Researcher: The target is a UspA domain-containing protein from Actinomycetes.

Target sequence: MHVIVATDGSKQSLAAAKKLKSFADPTKITDISVIAVIRPLASVAFADELSGGSTYAAGPETSFRRAAEAASEVVAAVFDGWGPTVHKRIRSGSPANELIKAAKQLDAGLVVVASGGRGLSDAVLVGSTAQRVQHYAPCPVLVVRPKPRQRR

Starting nanobody: QVQLVESGGGLVQAGGSLRLSCAASRRTVFPLTMAWFRQAPGKEREFVAKITTFSGSTTYGDSVKGRFTISRDNAEYLVYLQMDSLKPEDTAVYYCAAALYISDDDGEEDFQYWGQGTQVTVSS

Modelled complex:
């Protein structure tokens, strides 16, 4: 089957990839697509434009794309030498919608998402992404929950 | 793998300033978070500041907020800690650290790679 592993650069998304590897049979997986979703540039805002009066084109769009590339590389490395062919994909849009679209386009047999955490897309928690993917995906969804923090 | 090397430590009088630098050499992956920690003799290692390597979002420990500034170079392999209004209490070994993900707390357990440290001494 083709498995999608979502990442937003968070600790939780990396842990989700490791969790899949901890129990899944790699001989049952032909392909793993590691997908990072970034917000459209217009929504992220050009904060530096106000501070310097600069229209610096190498600003937020390049930074978020490079962060997404780095995040996908880190998660893909979890599966190095494991067996499946690993692909890295960057998509732009709403995280849940883009993951659902990718699941249809790739005929995915599983989508792996983390619940909770902060990542690349913005400062907002990603919990709603997992809920929407679970609700609308055309295939099974593995939602990996974060371990409770040890404060006591 | 990431290799970290700190520089810029030294002796300075109270009220003075120093700038620390951390050079990160990449191996296979880029770190998504860079941070500074410090450890005074006989004390636990303390969070100082962190920055996301591409977006530049920053967080500071309460004891240094308003006095220290973390920043990064355009190359994104250099991270700086500008330390102003230094106090004797800032005397410590300062460590650069890197995480392979966007760190969402100030705990040292989030950081997989560490430099050897640079000594900062603030005299009265």
């Amino acid at each position: 089957m083709h498995v999608i592993v979502a990442t937003d650069g968070s600790k939780q998304s990396l842990a989700a990839a490791k969790k899949l590897k901890s129990f899944a049979d790699p001989t049952k997986i032909t392909d793993i697509s590691v997908i990072a979703v970034i917000r459209p540039l217009a929504s992220v805002a050009f904060a530096d434009e106000l501070s310097g009066g600069s229209t610096y084109a190498a600003g937020p769009e390049t930074s978020f794309r490079r962060a997404a590339e780095a995040a996908s590389e880190v998660v893909a490395a979890v599966f190095d030498g494991w067996g499946p062919t690993v692909h890295k994909r960057i998509r732009s849009g709403s995280p849940a919608n883009e993951l659902i679209k990718a699941a249809k386009q790739l005929d995915a047999g599983l989508v792996v998402v983390a619940s909770g955490g902060r990542g690349l897309s913005d400062a907002v928690l990603v919990g709603s992404t997992a809920q929407r993917v679970q609700h609308y995906a055309p295939c099974p969804v593995l939602v990996v929950r974060p371990k409770p923090r040890q404060r006591r | 793998q990431v290799q970290l090397v700190e520089s810029g430590g030294g002796l300075v009088q109270a009220g003075g300033s120093l700038r620390l630098s951390c050079a990160a050499s990449r191996r296979t992956v880029f770190p998504l978070t860079m941070a500074w920690f410090r450890q005074a003799p006989g004390k636990e290692r303390e969070f100082v500041a962190k920055i996301t390597t591409f977006s530049g979002s920053t967080t500071y420990g309460d004891s240094v907020k308003g006095r220290f500034t973390i920043s990064r170079d355009n190359a994104e392999y250099l991270v700086y800690l500008q330390m102003d209004s230094l106090k004797p209490e800032d005397t410590a070994v300062y460590y650069c650290a890197a995480a392979l993900y966007i760190s969402d707390d100030d705990g040292e357990e989030d950081f997989q790679y560490w430099g050897q440290g640079t000594q900062v001494t603030v005299s009265s």

Modeller: Every structure and binding outcome here is a computational prediction, not a measurement.

Researcher: Numbering each chain sequentially, the first round is V29->G in CDR1. What happens?

Modeller: It is predicted to weaken binding. Valine rests against the target's helical V74, whereas glycine has no side chain to offer. The binder shifts, and its D104 loses a salt bridge to target R149. The starting design remains the incumbent.

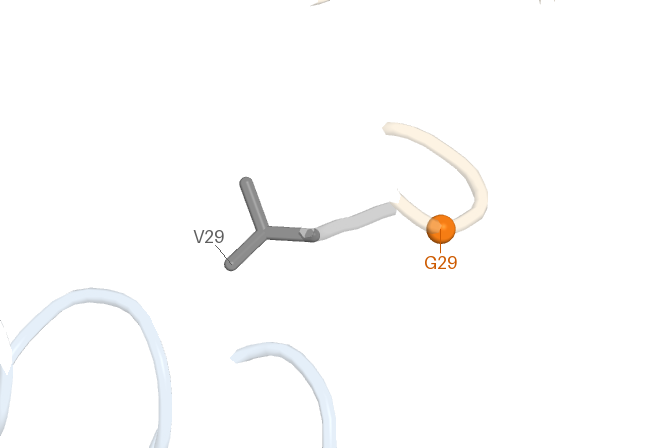
V29->G, with the old binder overlaid on the new pose; old side chains are gray, new ones orange, and target residues, none close enough here, blue. Throughout, dashed lines are the polar contacts of just the one model drawn; only those that persist from model to model count as bonds in the text.

Researcher: What about F30->Y/L32->F/I102->V, across CDR1 and CDR3?

Modeller: Predicted binding weakens greatly, so the incumbent stays. L32 normally sits against target G9, A70 and A71, and I102 against target G9, G119 and L120. The variant has no reliable pose, and no single edit can be blamed.

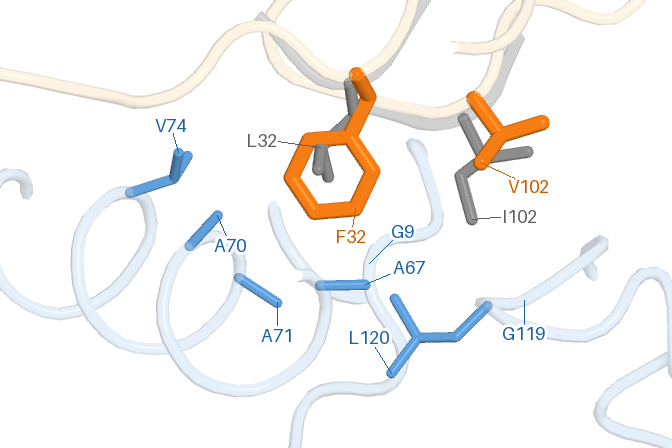
L32->F/I102->V among target residues including G9, A70, A71, G119 and L120.

Researcher: And F54->Y/S57->R/G107->D, in CDR2 and CDR3?

Modeller: This is predicted to strengthen binding and becomes the incumbent. As the pose shifts, residue 54 trades target R66, A70 and a backbone hydrogen bond to S63 for packing with F64 and L120. Two previously idle positions form salt bridges: R57 with target D122, despite the like charge of R118 nearby, and D107 with target R149. Packing or charge pairing could each contribute.

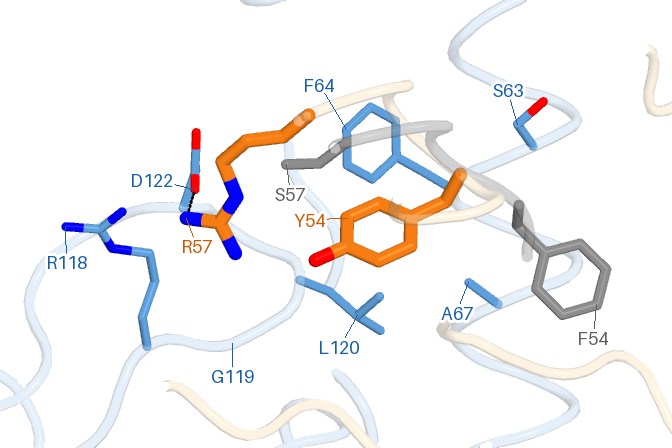
F54->Y/S57->R with target residues including F64, R118, L120 and D122.

Researcher: How does S103->L in CDR3 fare?

Modeller: It is predicted to weaken binding sharply and is dropped. Serine only grazes target K11, yet with leucine no dependable pose emerges. Perhaps this part of the loop cannot accommodate a bulky, nonpolar group.

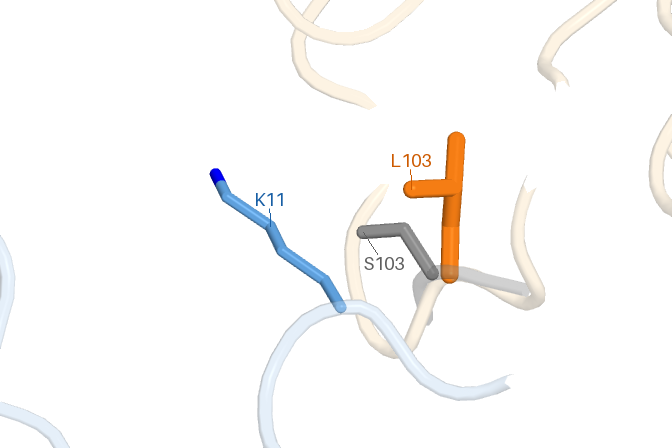
S103->L beside target K11.

Researcher: What comes of F30->Y/Y101->H/D104->L, in CDR1 and CDR3?

Modeller: Expected binding is far weaker, and the incumbent stands. The binder moves, and residue 30 leaves target R66, A67 and A70, merely brushing V74. The smaller H101 meets target S10 and K11 but loses hydrophobic L14, while L104 gives up a faint touch on target G117 and R118. Lost aromatic packing is a plausible cause.

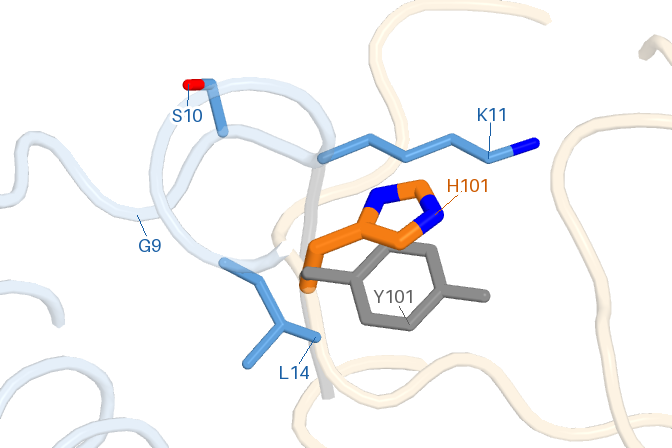
Y101->H with target G9, S10, K11 and L14.

Researcher: What does L32->R do in CDR1?

Modeller: It is predicted to weaken binding severely, so leucine stays. Leucine lies against target G9 and A67, and the arginine variant cannot be placed with confidence. That small, nonpolar patch probably suits neither arginine's length nor its charge.

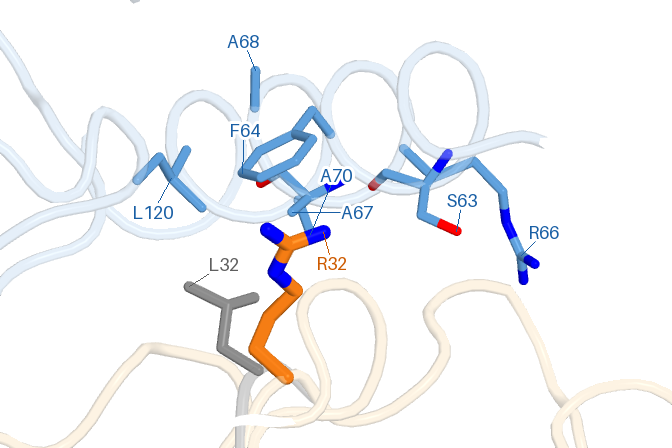
L32->R overlaid on the earlier pose, near target residues including R66, A67 and A70.

Researcher: And R57->H/Y101->Q/I102->L, in CDR2 and CDR3?

Modeller: Modelled binding drops steeply, and none is kept. The edits alter the partners of target D122, K11 and L14, along with I102, whose backbone hydrogen-bonds to those of target G9 and K11. Leucine branches differently and might disturb that fit, but without a trustworthy pose the cause stays open.

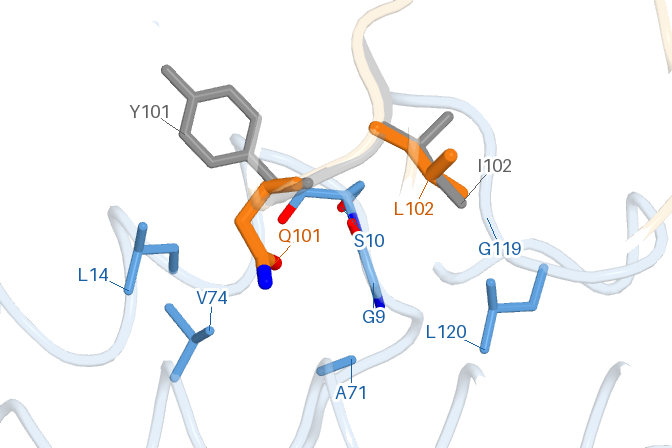
Y101->Q/I102->L with target residues including G9, L14, G119 and L120.

Researcher: How about Y54->T/R57->T/D104->S, in the same loops?

Modeller: The set is predicted to weaken binding greatly and is discarded. No convincing pose results. Threonine is probably too short to span target S63, F64, A67 and L120 as tyrosine does, though two binder charges disappear at the same time.

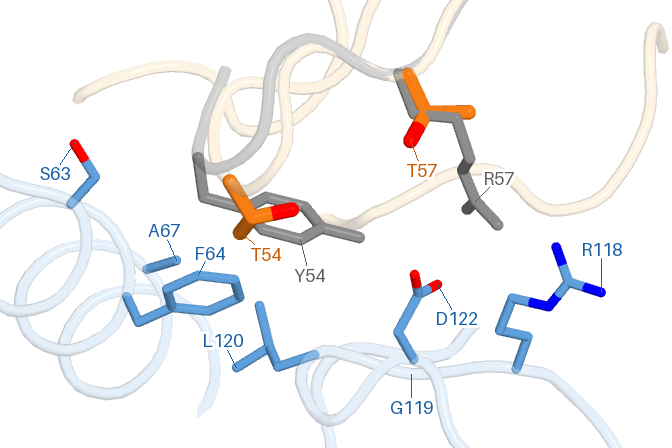
Y54->T/R57->T overlaid on the earlier pose, near target residues including F64, L120 and D122.

Researcher: What follows from Y54->F/I102->V/D107->G, also in CDR2 and CDR3?

Modeller: Predicted binding weakens, leaving the incumbent in place. In a shifted pose, F54 loses target F64 and L120 and returns toward R66 and A70. The shorter V102 loses its packing with target G9 and L120 and its backbone bond to K11, while G107 cannot pair with target R149. Losing L120 from both loops may matter, but these edits are not separated.

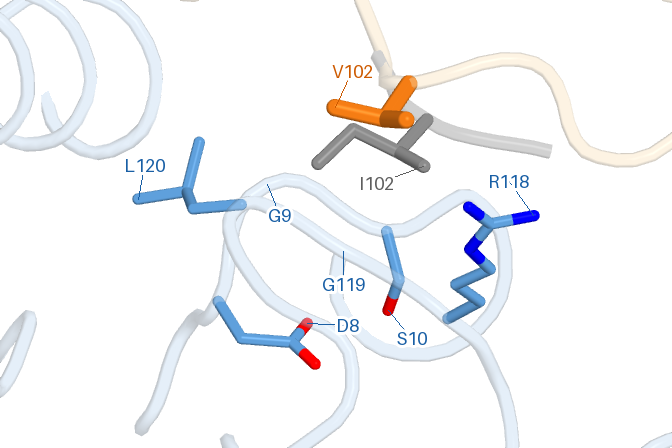
I102->V with target residues including G9, G119 and L120.

Researcher: And D107->A alone, in CDR3?

Modeller: Predicted binding is about unchanged, and D107 stays. Alanine removes the salt bridge to target R149, so that pairing seems dispensable. Salt bridges often add little when water can satisfy both charges.

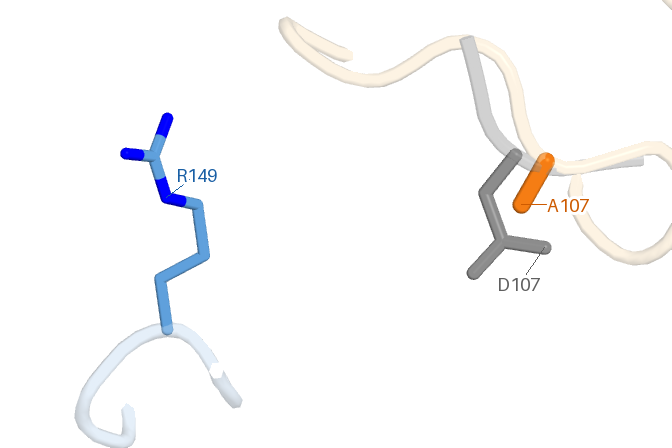
D107->A beside target R149.

Researcher: What about Y101->R in CDR3?

Modeller: It is predicted to weaken binding drastically, so tyrosine is retained. Its ring lies against target K11 and L14, whereas the variant finds no credible pose. Arginine may repel the lysine and cover the leucine poorly.

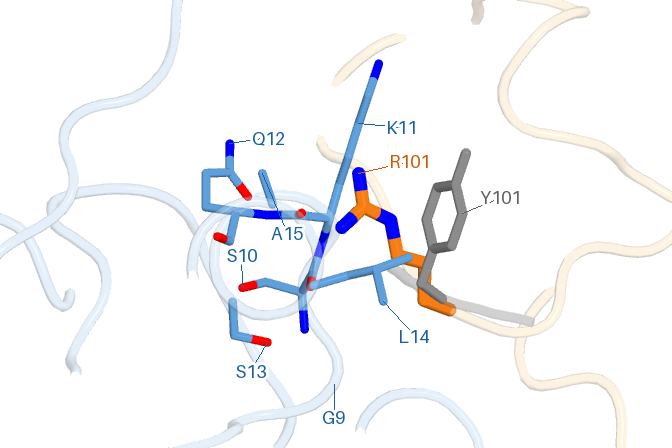
Y101->R overlaid on the earlier pose, with target residues G9 through A15.

Researcher: How does R57->T in CDR2 do by itself?

Modeller: Expected binding holds roughly level, and the incumbent keeps R57. Threonine loses the salt bridge to target D122 but avoids the like charge of R118, and binder Y54 gains a hydrogen bond to target G119's backbone. These effects may cancel. The earlier loss with Y54->T/R57->T/D104->S therefore probably involves the other edits.

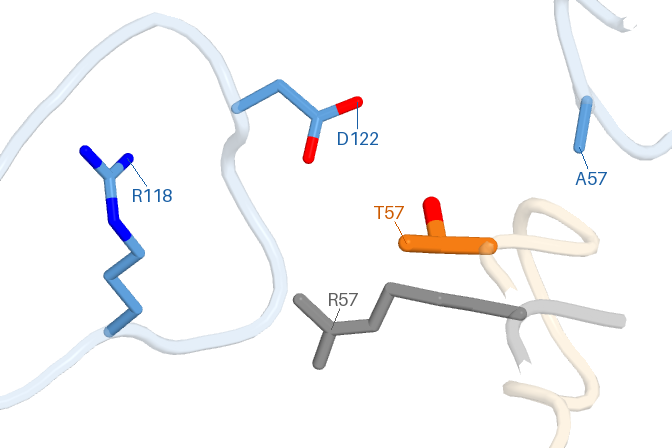
Binder edit R57->T with the target's A57, R118 and D122.

Researcher: And A99->S in CDR3?

Modeller: It is predicted to strengthen binding and joins the incumbent. Neither residue touches the target consistently, so contacts do not explain the gain. The hydroxyl might help set the loop's shape.

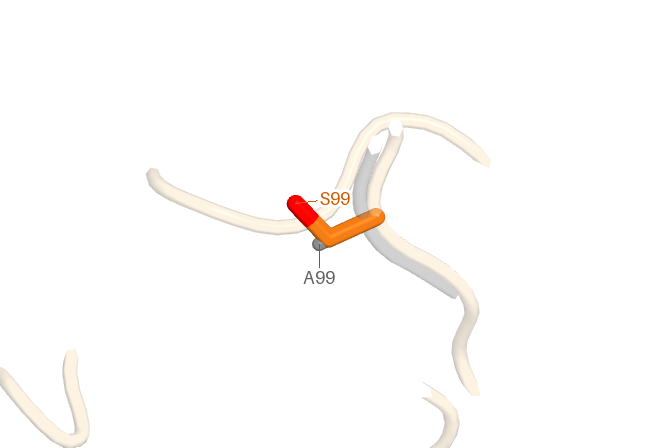
A99->S, with no target residue close enough to draw.

Researcher: What does T33->E in CDR1 bring?

Modeller: Computed binding strengthens, and the edit is carried forward. Position 33 adjoins binder L32, but neither threonine nor glutamate makes a lasting target contact, leaving the improvement unexplained.

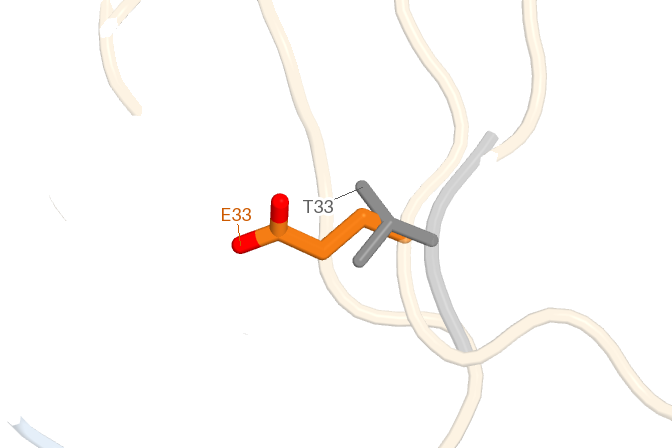
T33->E, with no target residue within drawing range.

Researcher: And F30->Y alone, in CDR1?

Modeller: Predicted binding is essentially the same, so F30 stays. Either ring covers target R66, A67 and A70. The hydroxyl appears tolerated here, suggesting that this edit alone does not account for the earlier losses that include it.

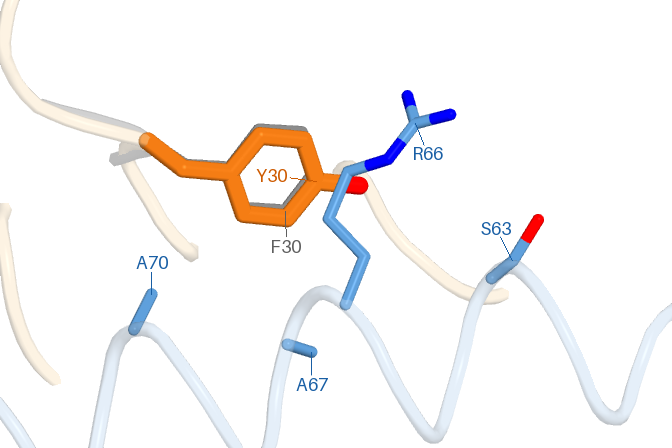
F30->Y with target S63, R66, A67 and A70.

Researcher: Which design is best overall?

Modeller: The incumbent, carrying T33->E/F54->Y/S57->R/A99->S/G107->D, is predicted to bind far more strongly than the start, with a confidently modelled interface.

Final sequence: QVQLVESGGGLVQAGGSLRLSCAASRRTVFPLEMAWFRQAPGKEREFVAKITTYSGRTTYGDSVKGRFTISRDNAEYLVYLQMDSLKPEDTAVYYCAASLYISDDDDEEDFQYWGQGTQVTVSS

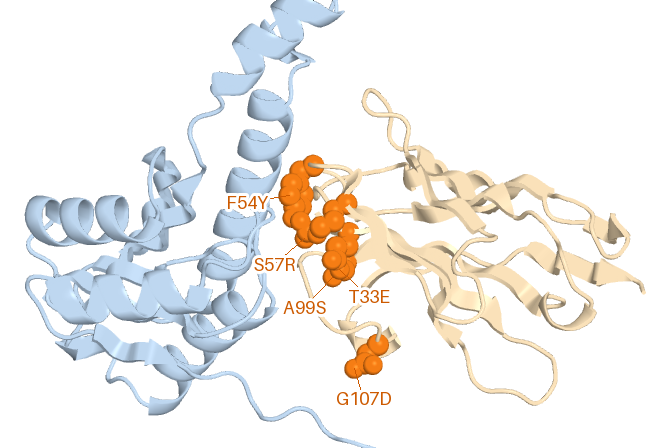
The final complex, with the target pale blue, the binder pale orange and side chains that differ from the start as orange spheres.

Researcher: What does this target want from a binder?

Modeller: The predictions favor closely fitted aromatic and aliphatic side chains. Along the target helix from S63 to V74, that means phenylalanine or tyrosine at binder position 30, leucine at 32, and tyrosine at 54, which also reaches target L120. In CDR3, they favor Y101 against target K11 and L14, and I102 between the target's G9 and G119 loops, secured by backbone hydrogen bonds. The preferences at 54 and 102 rest only on combined edits.

Around this core, binder L100 meets target V74, and binder D105 and D110 form salt bridges with target K11, though no edit probes them. The predictions also favor E33 and S99 without direct contact, and are largely indifferent to losing the charge at either 57 or 107. They argue against arginine at 32 or 101, leucine at 103, and combinations that shrink the side chains at 54, 101 or 102.